Biochemist: The target is an LXG domain-containing protein from Schleiferilactobacillus: MVKAQQKYLFYAKTINDVVEGITDIQEKMDPDYQQVKNAINDDTVGDIPEDKYFSIIENFTKGTNGYRDLETKLEKSTVPARLMGNHHLLVGAFKAFVAGCQAMIDSMHDDRTVDVKAFQAAEAAQDKATDDIGKYLGRVDQLV

The starting antibody Fv, with heavy (HC) and light (LC) chains each numbered sequentially, is: VH: QITLKESGPTLVKPTQTLTLTCTFSGFTRAYKFGSDSWIRQPPGKALEWLASISFTGRQFYNPSLKSRLTVTKDTSKNQVVLTMTNMDPVDTATYYCAREGKKTFIYWGQGTLVTVSS VL: DIQMTQSPSSLSTSVGDRVTITCRASQDINNKLAWYQQKPGKAPKLLIYDASTLQSGVASRFSGSGSGTDFTFTISSLQPEDVATYFCQQAYIYPLTFGQGTKLEIK

A model of the two together, with the target as the first chain:
Amino acid sequence: MVKAQQKYLFYAKTINDVVEGITDIQEKMDPDYQQVKNAINDDTVGDIPEDKYFSIIENFTKGTNGYRDLETKLEKSTVPARLMGNHHLLVGAFKAFVAGCQAMIDSMHDDRTVDVKAFQAAEAAQDKATDDIGKYLGRVDQLV
Amino acid sequence: QITLKESGPTLVKPTQTLTLTCTFSGFTRAYKFGSDSWIRQPPGKALEWLASISFTGRQFYNPSLKSRLTVTKDTSKNQVVLTMTNMDPVDTATYYCAREGKKTFIYWGQGTLVTVSS
Amino acid sequence: DIQMTQSPSSLSTSVGDRVTITCRASQDINNKLAWYQQKPGKAPKLLIYDASTLQSGVASRFSGSGSGTDFTFTISSLQPEDVATYFCQQAYIYPLTFGQGTKLEIK
Repeated sequence: MVKAQQKYLFYAKTINDVVEGITDIQEKMDPDYQQVKNAINDDTVGDIPEDKYFSIIENFTKGTNGYRDLETKLEKSTVPARLMGNHHLLVGAFKAFVAGCQAMIDSMHDDRTVDVKAFQAAEAAQDKATDDIGKYLGRVDQLV
Repeated sequence: QITLKESGPTLVKPTQTLTLTCTFSGFTRAYKFGSDSWIRQPPGKALEWLASISFTGRQFYNPSLKSRLTVTKDTSKNQVVLTMTNMDPVDTATYYCAREGKKTFIYWGQGTLVTVSS
Repeated sequence: DIQMTQSPSSLSTSVGDRVTITCRASQDINNKLAWYQQKPGKAPKLLIYDASTLQSGVASRFSGSGSGTDFTFTISSLQPEDVATYFCQQAYIYPLTFGQGTKLEIK
């Protein structure tokens, strides 16, 4: 039906926009993430210059807010009936990812210390959520 | 820092199948949200894109080589694998894996020279 | 497939000179053009994406311009470490394609 075909086209555009957005944000955050991860592994977090430490938190906060915007775009999308189940799973995984990103920010304290256990738990939560996102996007790609 | 390393045979005979593995190491979080690609460069010649695989597992192939190429990934091993069948001396090249974002190649492996000769 | 044509194929110039390399696409690529530097025995290094955006950590003497099908890469003042081969690449649609390269040497 013409109406159903329009829903598939719109949803595919939304998914493509979301995937590109994830990639853009990831690439902007990754150098700072790597610096913090290296510093944790080397026990040198205290050696990160003060201005750099807080600019990293700002970058992560901007990136996480960008992910929230993408989550909202996904939630408000027009969803074909056949895709609704996978769409709900995808939204749930995206919410878990955003929560993991926020938890990582929260582990980086204003006194320039990092709760390493909380940071690593946030990493694990993000990793699980991104695996789930990839899985559900793969299912959507097969049905479109 | 993310590093990529290609591994596999450096010499293959014509008609054989080439299998190359790209292993990501270091802090590989960027791997999860981008695409991973294979590019080759014959000695002294232009770069040629071969294949990409997205973090969703969607595969893209150079259509001039599509019947000969397979790209797969194993996120649990941080690996992307290229298979290329029916190798010919004209396929002699340095093979690179790379991290693709916005269809550009941001992080590259050092490359591995594959020579195809009898 | 989108063909990318670079010119010149080689260029020899002096330290401090302005260097200009051009790249033409066989069709409009929506400014999705990248420039790479490759030194002998090394992998390419991304310098510019989206025609004019400098990659993080790239020296400001490198710049890119152009639109549609015609693109230009510029080194404002050539340095000795800039001796390399330079490639353009369209980042618009698969298959991704590269220019044939421009070998830059110092006189």

Structural biologist: Every structure and binding effect discussed here is predicted, not measured.

Biochemist: What does HC p.Gly34Leu / LC p.Gln55Arg do?

Structural biologist: Predicted affinity increases, and both edits are kept. Neither original residue holds a steady contact. Now HC Leu34 in CDR-H1 rests against target Thr23, and LC Arg55 in CDR-L2 forms a salt bridge with target Glu27. This candidate alone cannot separate their contributions.

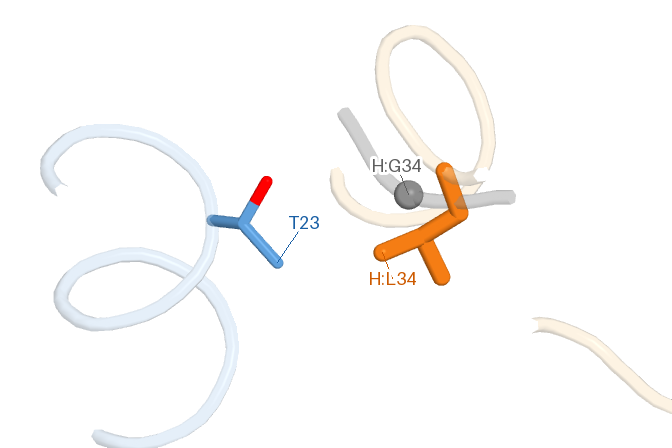
HC p.Gly34Leu beside target Thr23, with the old side chain gray, the new one orange and the target residue blue. Only one of the repeated predictions is pictured each time, with dashes for its possible hydrogen bonds; the description keeps to bonds found in a majority of the models.

Biochemist: And adding HC p.Ile106Arg, in CDR-H3?

Structural biologist: The modelled interaction gets much stronger, making this the best design so far. Isoleucine only grazes target Thr23 and Glu27, whereas arginine makes salt bridges to target Asp24 and Glu27. The charges match, but the gain may come from removing a rigid, beta-branched side chain that fits poorly here.

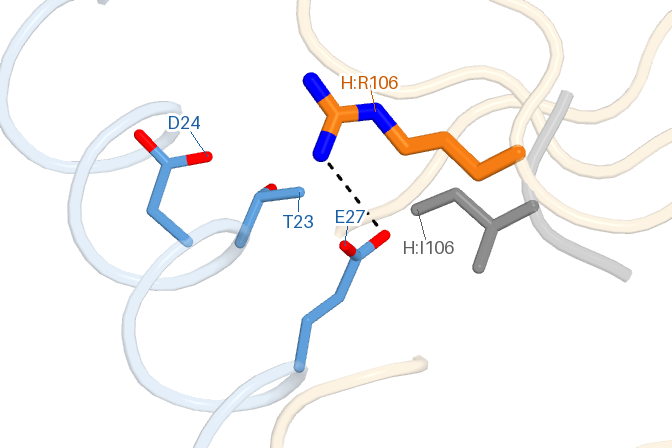
HC p.Ile106Arg with target Thr23, Asp24 and Glu27.

Biochemist: What about HC p.Phe33Leu, in CDR-H1?

Structural biologist: It is expected to enhance affinity and is carried forward. Phenylalanine lies against target Ile22, Thr130 and Ile133, while leucine just brushes that patch. Nearby, HC Thr28 gains a backbone hydrogen bond to target Gln26, and HC Arg29 switches its salt bridge from target Asp127 to Asp30. The smaller side chain may let the loop settle better.

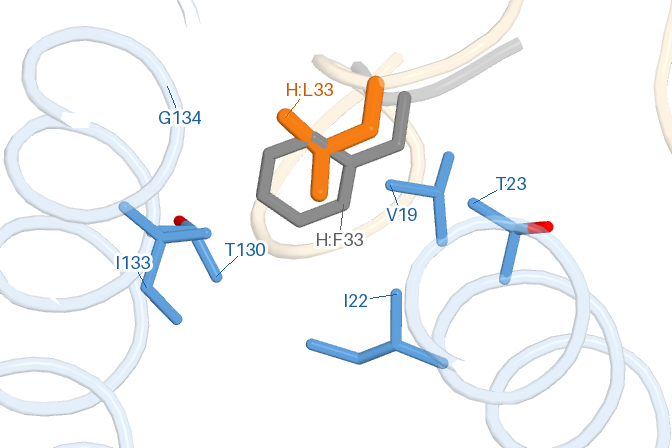
HC p.Phe33Leu among target residues including Ile22, Thr130 and Ile133.

Biochemist: How does LC p.Arg55Ser compare with that design?

Structural biologist: Predicted affinity is about the same, so arginine stays. Serine gives up the packing and salt bridge with target Glu27, which suggests that this pairing adds little overall.

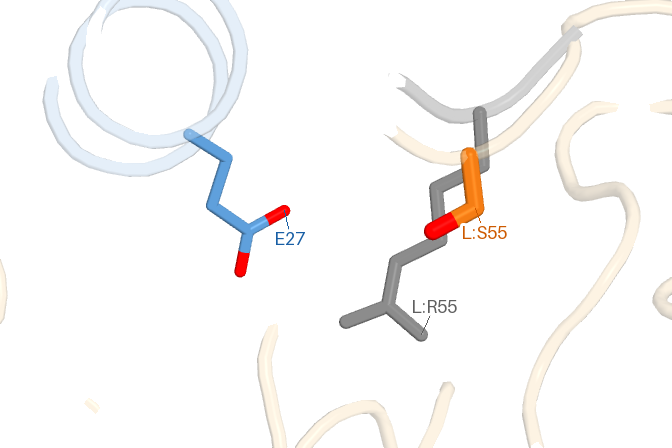
LC p.Arg55Ser with target Glu27.

Biochemist: And LC p.Thr53Ser, also in CDR-L2?

Structural biologist: The predicted effect is neutral, and threonine remains. Neither residue steadily engages the target, so the missing methyl group probably matters little.

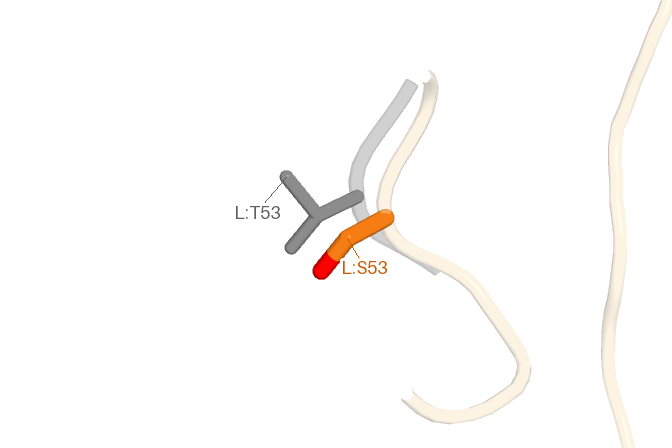
LC p.Thr53Ser, with no target residue near enough to be drawn.

Biochemist: What happens with HC p.Arg29Gln, in CDR-H1?

Structural biologist: Predicted affinity decreases, and the edit is dropped. Arginine lies along target Gln26, Tyr33 and Gln126 and pairs with Asp30. Glutamine hydrogen-bonds to target Tyr33 but loses the salt bridge and the packing against both glutamines. HC Ala30 also loses its packing against target Ile22 and Thr23. Both reach and charge seem useful here.

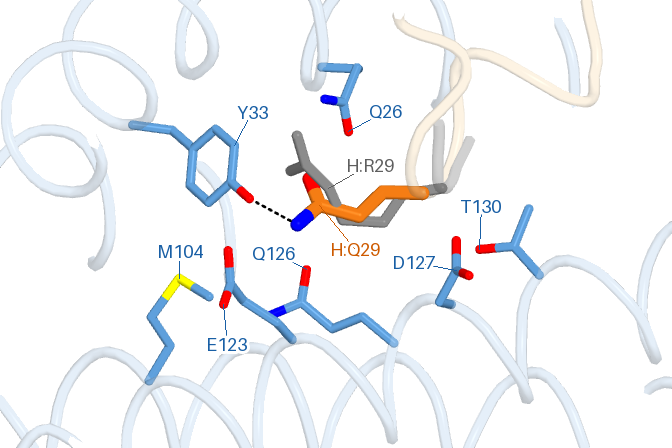
HC p.Arg29Gln among target residues including Gln26, Tyr33, Gln126 and Asp127.

Biochemist: What does an aromatic ring do in LC p.Arg55Tyr?

Structural biologist: The modelled interaction is about as strong, so the best design so far stands. Tyrosine still sits against target Glu27, with a hydrogen bond replacing the salt bridge. A positive charge appears optional here.

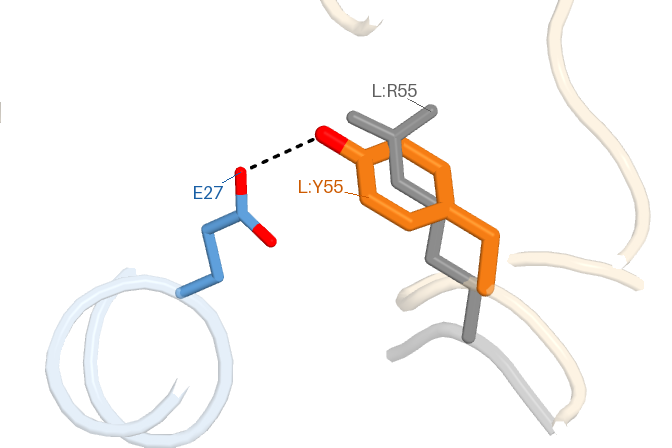
LC p.Arg55Tyr beside target Glu27.

Biochemist: Back in CDR-H3, how does HC p.Arg106Leu fare?

Structural biologist: Predicted affinity is essentially unchanged, and arginine is retained. Leucine loses the salt bridges to target Asp24 and Glu27 and only skims the latter. Those bridges therefore do not readily explain the earlier gain, which may reflect the removal of isoleucine.

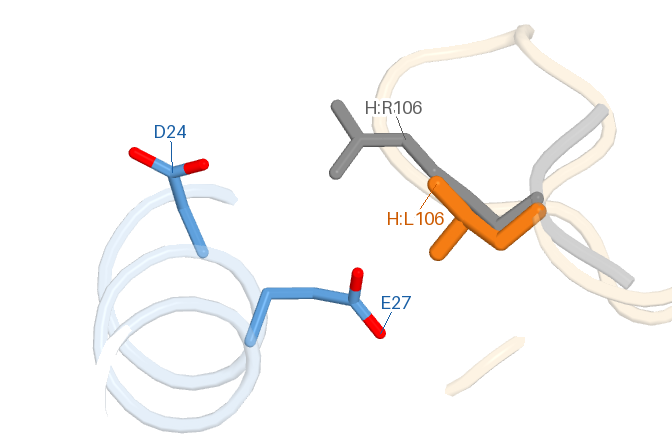
HC p.Arg106Leu with target Asp24 and Glu27.

Biochemist: What about HC p.Lys32Thr, in CDR-H1?

Structural biologist: It is strongly disfavored by the calculation, so lysine stays. Lysine forms salt bridges with target Asp127 and Asp131 and hydrogen-bonds to the Asp127 backbone. Short, neutral threonine makes only glancing contact with target Thr130 and Asp131. HC Arg29 picks up salt bridges to target Glu123 and Asp127 while losing Asp30, which apparently cannot replace a long, positive side chain at HC position 32.

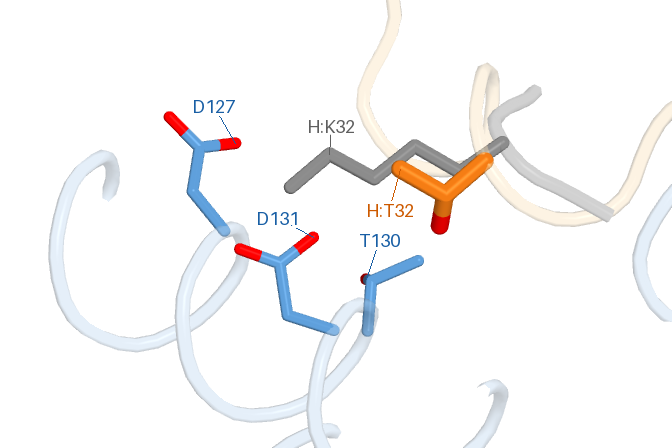
HC p.Lys32Thr with target Asp127, Thr130 and Asp131.

Biochemist: And the framework edit LC p.Tyr49Phe?

Structural biologist: The calculation has no real preference, and tyrosine is kept. Removing the hydroxyl costs the hydrogen bond and packing with target Asp24. That bond may be worth little more than the bonds to water it replaces.

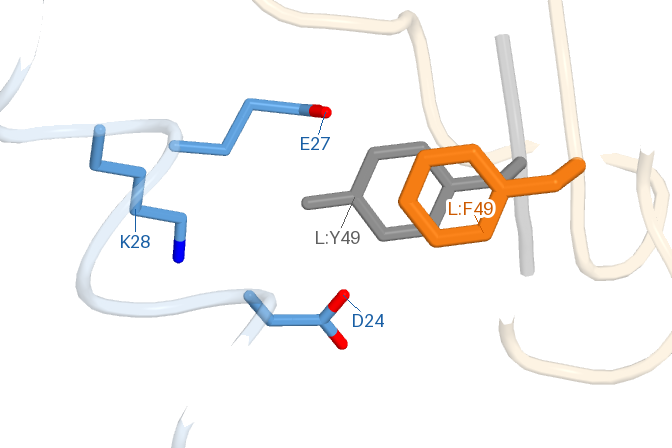
LC p.Tyr49Phe with target Asp24, Glu27 and Lys28.

Biochemist: How does the candidate with HC p.Tyr31Thr do?

Structural biologist: It is expected to reduce affinity and is set aside. This CDR-H1 tyrosine spreads across target Gln26, Glu27 and Asp30, hydrogen-bonding to the last. Threonine scarcely reaches target Gln26. It also has a hydroxyl, but presumably lacks the length and surface that the ring supplies.

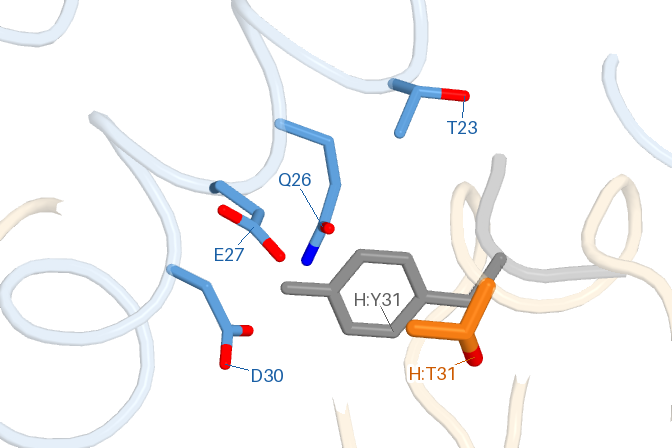
HC p.Tyr31Thr with target Thr23, Gln26, Glu27 and Asp30.

Biochemist: And HC p.Leu34Thr, in the same loop?

Structural biologist: The modelled interaction gets much weaker, so leucine remains. Threonine loses the packing against target Thr23, and HC Thr28 and Arg29 lose contacts with target Gln26. Leucine's nonpolar bulk may help position the whole loop. Given the tolerance at LC position 55, leucine probably accounts for the first candidate's gain.

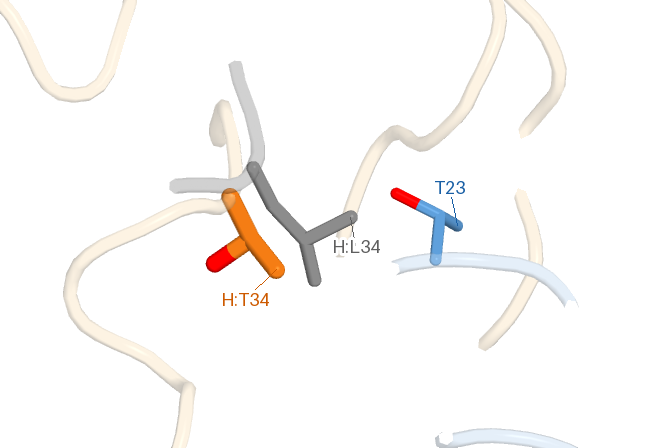
HC p.Leu34Thr beside target Thr23.

Biochemist: What does LC p.Arg55Lys do?

Structural biologist: Predicted affinity holds roughly level, and the edit is not adopted. Lysine keeps the charge but trades the salt bridge with target Glu27 for a faint contact, again suggesting that the pairing is dispensable.

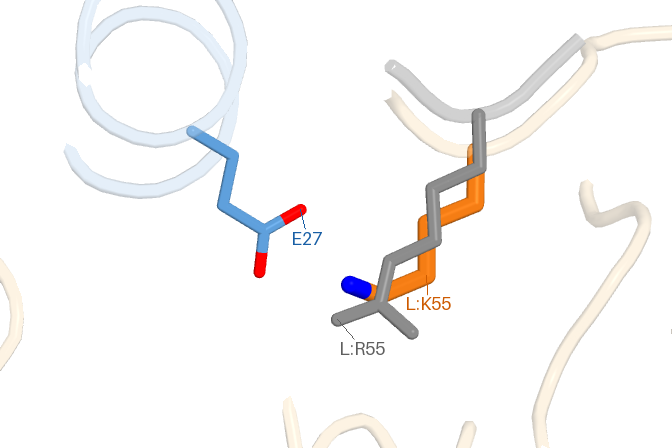
LC p.Arg55Lys with target Glu27.

Biochemist: And HC p.Arg106Ala?

Structural biologist: The predicted effect is negligible, leaving the best design so far unchanged. Alanine forms neither salt bridge and hardly meets target Glu27. Since alanine, leucine and arginine fare alike, a poor fit of isoleucine is the likeliest reading, though the contacts do not show why.

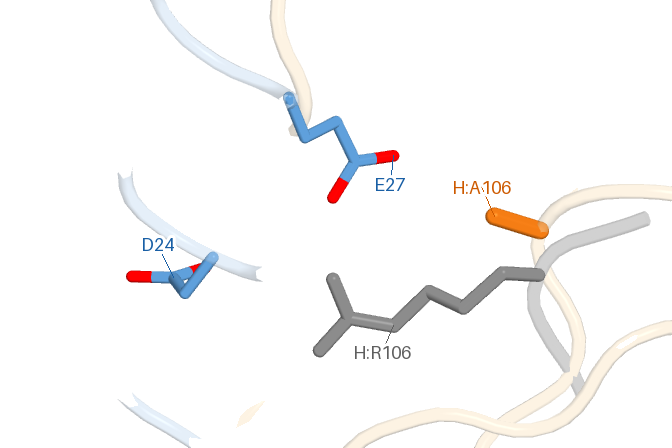
HC p.Arg106Ala with target Asp24 and Glu27.

Biochemist: Which design is best overall?

Structural biologist: It carries HC p.Phe33Leu / HC p.Gly34Leu / HC p.Ile106Arg / LC p.Gln55Arg. Its predicted affinity is far above that of the start, and its interface is modelled with confidence. Its sequence is: VH: QITLKESGPTLVKPTQTLTLTCTFSGFTRAYKLLSDSWIRQPPGKALEWLASISFTGRQFYNPSLKSRLTVTKDTSKNQVVLTMTNMDPVDTATYYCAREGKKTFRYWGQGTLVTVSS VL: DIQMTQSPSSLSTSVGDRVTITCRASQDINNKLAWYQQKPGKAPKLLIYDASTLRSGVASRFSGSGSGTDFTFTISSLQPEDVATYFCQQAYIYPLTFGQGTKLEIK

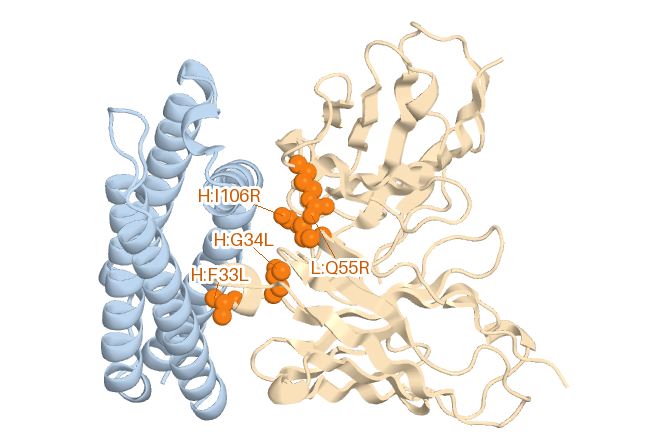
The whole final complex, with the target pale blue, the binder pale orange and side chains that differ from the start as orange spheres.

Biochemist: So what does this target want from a binder?

Structural biologist: The predictions favor a CDR-H1 fitted closely to the target's acidic, helical face. That means long, positive side chains at HC Arg29 and Lys32 for target Asp30, Asp127 and Asp131, and a hydrogen-bonding ring at HC Tyr31. They also favor nonpolar HC Leu34 against target Thr23, and leucine over phenylalanine at HC position 33. In CDR-H2, HC Phe55 covers target Val19 and Leu137 while HC Thr56 and Arg58 engage target Asp141, though no candidate tests them.

The calculation disfavors shorter polar replacements at HC positions 29 and 31, and especially at 32 and 34, as well as isoleucine at HC position 106. It tolerates the other residues tried at that position and those tried at LC positions 49, 53 and 55, so even on this acidic surface an extra salt bridge need not raise predicted affinity.